The starting design was a 94-residue minibinder that laid two helices against an Rrf2 family transcriptional regulator from the Terrabacteria group.

Target sequence: MAIASRYTVALHILTLLSYTSERMHKYLTSDFIAKSVNTNPVFIRRILSSLSSAGLVQVRYGTGSGWCLAKEPAEITFLDVYEAVEQKKLFEYHHSTPNPVCPIGGNIQTSLESFYEEAEQAMKTNLSQSTIADLLLDTVQQSELRMNDNLPDIDK

Starting sequence: SSEEEKKERKEVLRGYDRLLEALNEYFDLPKPEKNADGTPATPEDQKKRRKAREKAKKKVAKEFAEAKKLVKEKKKKRKKRQRRRRGGGGRRRR

In silico complex, binder last:
């Protein structure tokens, strides 16, 4: 089974919190968020911790306690979320060190550095152009286009 | 026209608000078979919990149907506006 990426789940969480913060003035528990994502609450709490450390979400205490956004949805870019939850480089090198006697093998990783850096920057530039507010709007629009005729099984 | 679409989206979102509330209520209900500490629930508690879960599940179904109705109404109003705009310019095509 493919594990949903932390990035996709983080975007889902932030979009859900964007809706409930604006519309319902409600703070969501990690258990409810886990139901929406359809995954276990431990995984959700780990992602919320990463988002909280990045200043994107915050917890509220007391009656009706739970999670909410710490910033306006329009101020949270896809890049902000990527940097909050993804730690590894986009590209990895060979598993074993290439043969240093070979003119190609001994030099290929150094040559790739600038090509990989340029590609990663292009991705980051692209991710900086869209926000959680944009994602929420699109998701609502999709829900209007794709409304099921019958209630899906909510226990699955 | 843009203002009309915003008002219609607000109605759909009110339907989604109620559906989310119903889903939250349903998912907060205790499981019928076990207490919070993991011990088996009594047969009386199990019956009571199943009944409460069925009631809450029916409420989710009701709110889903209402949300669907609002989405359909929005689609119908959008189609009507599109016919008026095209009809105003194209009523003499025949």

All structures were computed, and each change in binding reflects a prediction of the variant's interface rather than a measurement.

Binder helix 1 crossed the target's helical residues Y19, R23 and M24, with L13, D17 and L20 at the center of the contact, and continued toward target F32 and K35. Helix 2 followed the target from E144 into the loop running from M147 to D155, against which binder F64 rested. Each design was compared with the working design, the best found up to that point.

## Design 1: K10E+K75R

Binder K10 only grazed target R23, while K75, on helix 2, just reached target E144 and L145. With K10E+K75R installed, the binder was predicted to be superior, and this became the working design. E10 formed a salt bridge with target R23, and R75 hydrogen-bonded to the backbone of target E144 and L145. Either the complementary charge or arginine's longer reach could explain the gain.

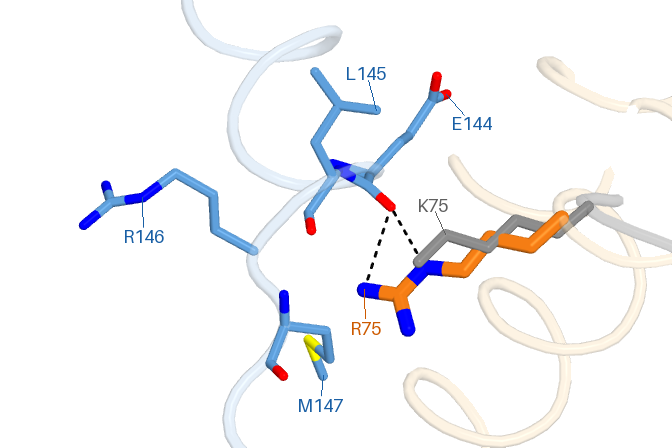
K75R beside target E144, L145, R146 and M147, with the old side chain gray, the new one orange and target residues blue. In every panel, a dashed line is a polar contact in that particular model; the text counts only contacts that most of the models share.

## Design 2: R14K+Y16L

Binder R14 had marginal contact with target R23, while Y16 leaned on target S143 and hydrogen-bonded to it. Predicted affinity for R14K+Y16L went sharply down. The binder could not be placed reliably, leaving no new contacts to read. Leucine lacks tyrosine's ring and hydroxyl, which made Y16L the likelier cause, though it was not tested alone.

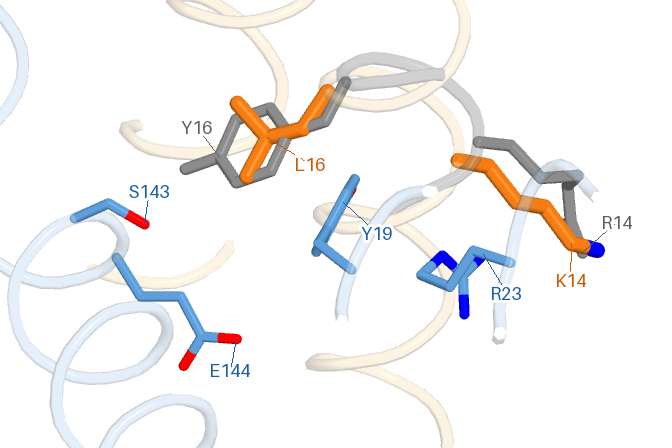
Y16L and R14K with target Y19, R23, S143 and E144.

## Design 3: L13V+D17P

Binder L13 nestled among target Y19, R23 and V140, with a backbone hydrogen bond to Y19. Binder D17 hydrogen-bonded to target Y19, formed a salt bridge with R23 and touched M24. Variant L13V+D17P behaved in the prediction as a severely compromised binder. No dependable binding arrangement emerged. Proline removes the charge and tends to break helices, while valine shortens the hydrophobic reach, so both may have hurt.

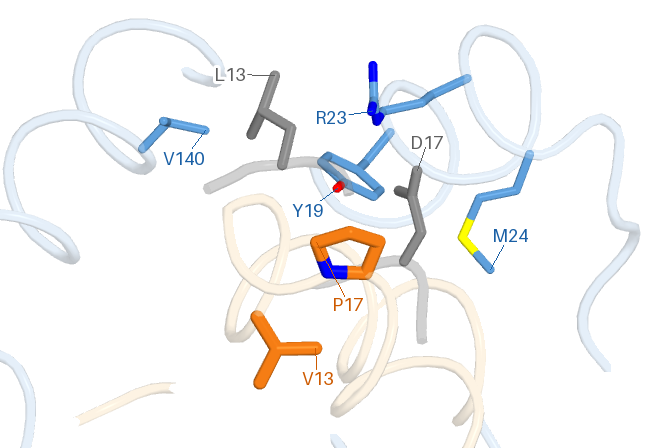
L13V and D17P laid onto the earlier design's pose, with target Y19, R23, M24 and V140.

## Design 4: L13A+D17E

These mutations changed the same binder pair facing target Y19 and R23, trimming the leucine and lengthening the acid. Versus the working design, L13A+D17E was expected to be much the weaker binder. Its position on the target was uncertain. Alanine may have left a hollow, or glutamate's extra carbon may have misplaced the charge.

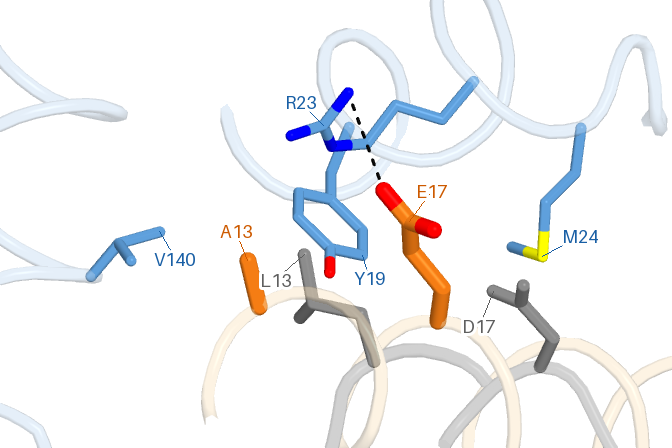
D17E and L13A with target Y19, R23, M24 and V140.

## Design 5: D17E+K68M

Binder D17 engaged target Y19, R23 and M24, while K68 lay against target M147 and D149, hydrogen-bonding to the latter's backbone. What D17E+K68M did to predicted binding was weaken it greatly. The complex had no trustworthy geometry. Methionine cannot donate lysine's hydrogen bond, and a second loss involving D17E suggested, without proving, that the acid's length mattered.

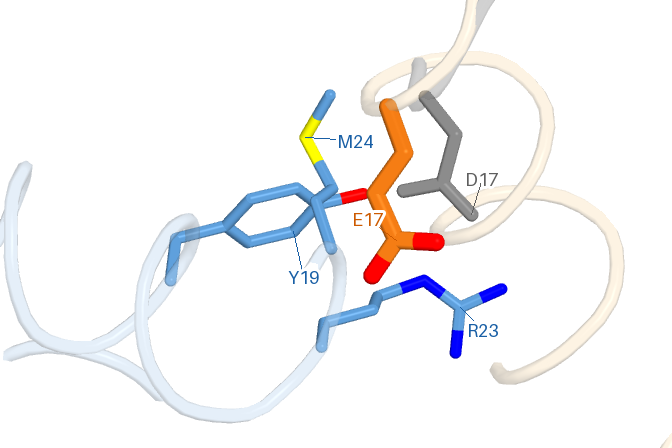
D17E laid onto the earlier design's pose, with target Y19, R23 and M24.

## Design 6: Y16I+F27Y

Binder Y16 hydrogen-bonded to target S143, and F27 sat against target F32, K35 and I154. With Y16I+F27Y installed, the binder was predicted to be far inferior. Y27 kept those neighbors and added a hydrogen bond to the backbone of target I154, but I16 touched target Y19 instead of S143. Among other shifts, binder R75 lost its bond to target E144. Losing the tyrosine at 16 plausibly outweighed anything the new hydroxyl offered.

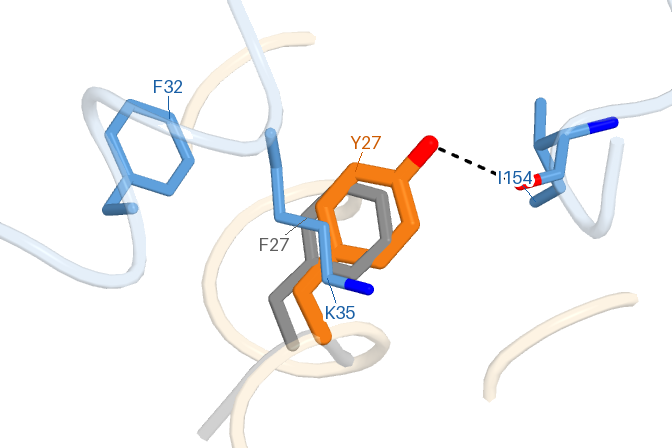
F27Y with target F32, K35 and I154.

## Design 7: L23F+K68L

Binder L23 brushed target F32 and I154, and K68 held the target loop at M147 and D149. Computed affinity for L23F+K68L fell steeply. No convincing placement was found. Phenylalanine may have crowded its neighbors, and leucine at 68, like methionine before it, had no side-chain donor for the target backbone.

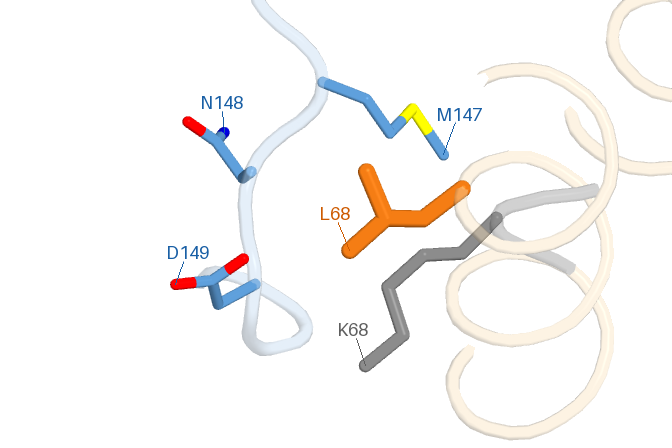
K68L laid onto the earlier design's pose, with target M147, N148 and D149.

## Design 8: N24M+F64L

Binder N24 touched target F32, while F64 spread across target M147, N148, N150, L151 and P152. Variant N24M+F64L was modelled as an improved binder and became the working design. The new methionine reached target M24, K26, L28 and F32. L64 retained only target L151, and binder K68 let go of target D149. Better filling of the largely hydrophobic patch around target F32 seemed the likely benefit, although this design alone could not separate the mutations.

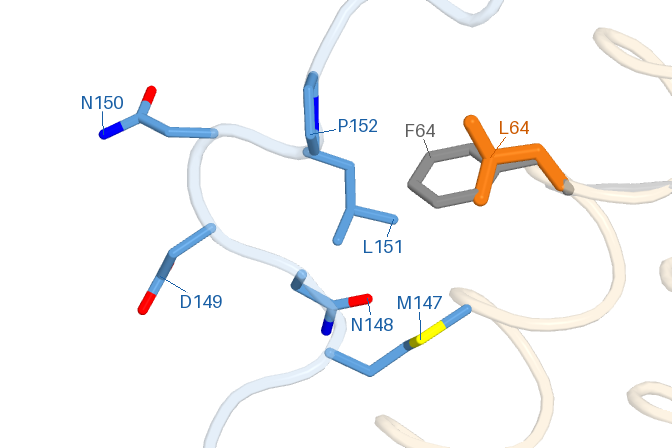
F64L with target M147, N148, D149, N150, L151 and P152.

## Design 9: D17Y+Y26R

Binder D17 paired with target R23 and Y19, while Y26 rested on target I154 and hydrogen-bonded to D155. Versus the working design, D17Y+Y26R was predicted to be by far the weaker binder. Its contacts could not be assigned with confidence. Tyrosine at 17 replaced a compact charge with bulk, and arginine at 26 gave up an aromatic ring, either of which could have been costly.

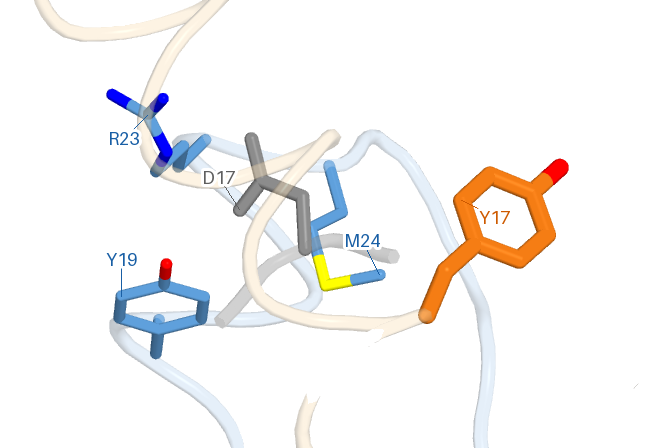
D17Y laid onto the earlier design's pose, with target Y19, R23 and M24.

## Design 10: L23V

In the working design, binder L23 lay against target F32. What L23V did to modelled binding was weaken it. Valine still reached target F32, but the neighboring binder M24 lost contact with the target's own M24. Leucine may therefore have supported the adjacent packing better than the shorter, branched valine, which is also less suited to helices.

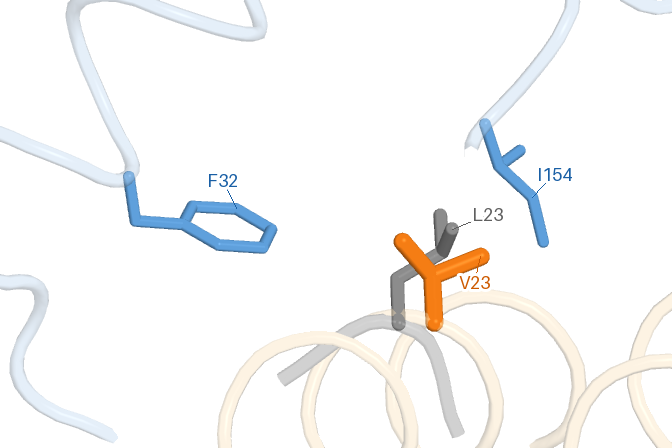
L23V with target F32 and I154.

## Design 11: V12H+E21Y

Binder V12 scarcely reached target E144, and E21 rested against target M24. With V12H+E21Y installed, the binder was expected to be greatly inferior. H12 contacted target S143 and E144, hydrogen-bonding to the serine, and Y21 bonded to the backbone of target M24. However, binder Y16 lost its hydrogen bond to target S143, and binder V71 and K74 lost their packing and salt bridge, respectively, with target E144. The histidine may have displaced better interactions than it supplied.

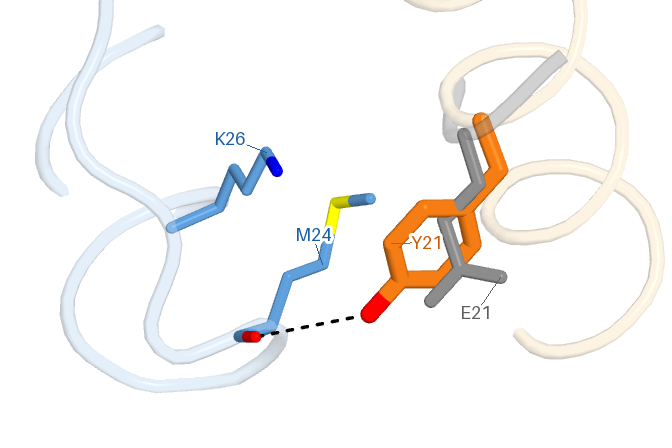
E21Y with target M24 and K26.

## Design 12: V12I+L13A

Binder V12 lay at the fringe of target E144, and L13 sat among target Y19, R23 and V140. Predicted affinity for V12I+L13A dropped a long way. The binder found no well-defined seat. As in design 4, alanine probably left the leucine's space unfilled, though a contribution from V12I could not be excluded.

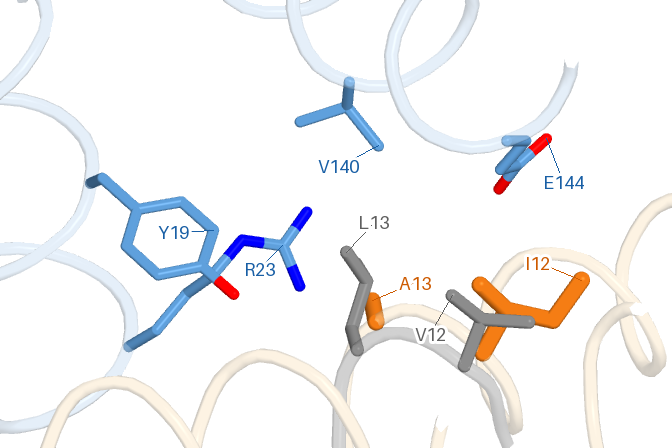
L13A and V12I with target Y19, R23, V140 and E144.

## Design 13: V12A+L13M

Here binder V12, near target E144, was shortened, and L13, between target Y19 and V140, became a similarly sized methionine. Variant V12A+L13M behaved computationally as a badly compromised binder. There were no reliable contacts to explain why. Leucine's branched shape may have mattered beyond its hydrophobicity, but the accompanying mutation left that open.

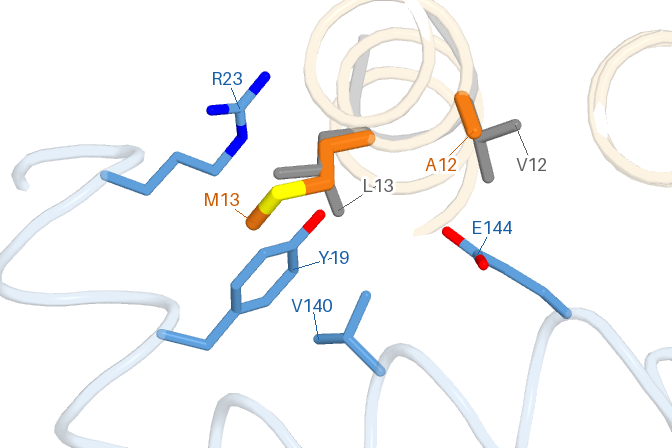
L13M and V12A with target Y19, R23, V140 and E144.

## Design 14: L13F+Y16M

Binder L13 and Y16, a helical turn apart, together covered target Y19, R23, V140 and S143. Versus the working design, L13F+Y16M was computed to be a much weaker binder. How it would sit remained unresolved. Phenylalanine may have been too bulky at 13, and methionine could not reproduce tyrosine's hydroxyl bond at 16.

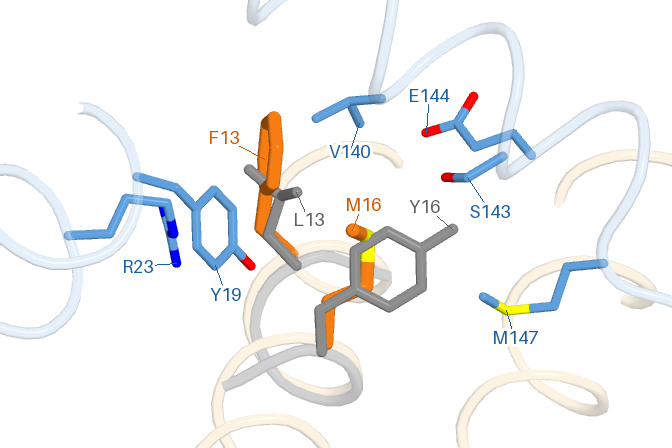
L13F and Y16M with target Y19, R23, V140, S143, E144 and M147.

## Design 15: L64F

Binder L64 touched only target L151, and this mutation returned it to the starting residue. What L64F did to predicted binding was strengthen it, and the mutation joined the working design. The ring again spanned target M147, N148, N150, L151 and P152. Binder K68 regained its bond to the backbone of target D149, and binder Y26 settled back against target D155. A broad aromatic face apparently supported this loop better than leucine did. Since this design differed from design 1 only by N24M, it also assigned the gain in design 8 to the methionine.

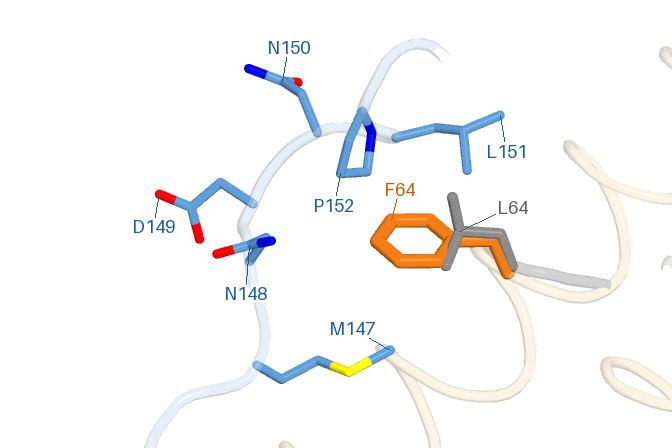
L64F with target M147, N148, D149, N150, L151 and P152.

## Design 16: R9K+Y16Q

Binder R9 lay along target V140 and formed a salt bridge with E144, while Y16 bonded to target S143. Expected affinity for R9K+Y16Q went far down. K9 merely skimmed target L137, and Q16 made only glancing contact with target Y19, V140, S143 and E144. Keeping a positive charge and a polar group was apparently insufficient when the shorter side chains missed their partners.

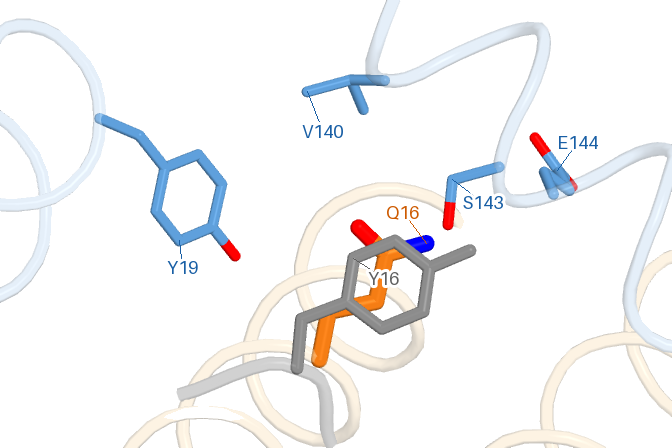
Y16Q with target Y19, V140, S143 and E144.

## What the target wants

The best design was design 15, which carried K10E+N24M+K75R and was predicted to bind far better than the start, with a confidently modelled interface.

Final sequence: SSEEEKKEREEVLRGYDRLLEALMEYFDLPKPEKNADGTPATPEDQKKRRKAREKAKKKVAKEFAEAKKLVKEKRKKRKKRQRRRRGGGGRRRR

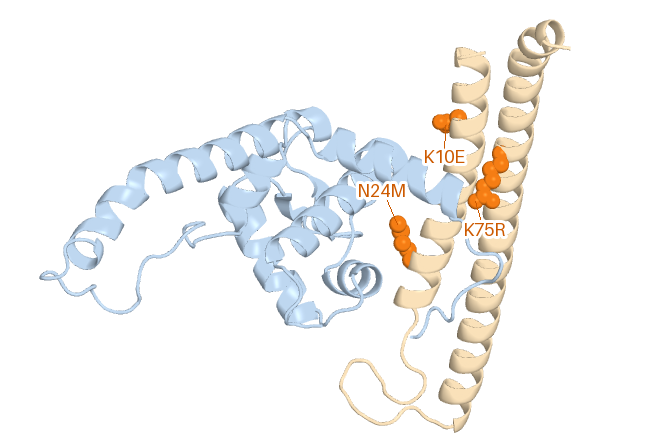
The whole final complex, with the target pale blue, the binder pale orange and side chains that differ from the start as orange spheres.

On binder helix 1, the predictions favored leucine at 13 and aspartate at 17 against target Y19 and R23, tyrosine at 16 reaching target S143, and arginine at 9 paired with target E144. Every design that altered these positions fared far worse, although each carried two mutations. Around target F32, the predictions favored hydrophobic side chains with enough reach: leucine over valine at binder position 23 and methionine over asparagine at 24, alongside binder F27.

On helix 2, they favored phenylalanine at 64 across the target loop, and probably lysine at 68 as a donor to its backbone. Binder E10 and R75 helped as a pair, the first matching the charge of target R23 and the second bonding to the backbone of target E144 and L145.

The predictions argued against reshaping the center of helix 1, even conservatively, and against putting hydrophobic residues at binder position 68. They also cautioned against adding hydrogen bonds at the expense of the existing network around target S143 and E144.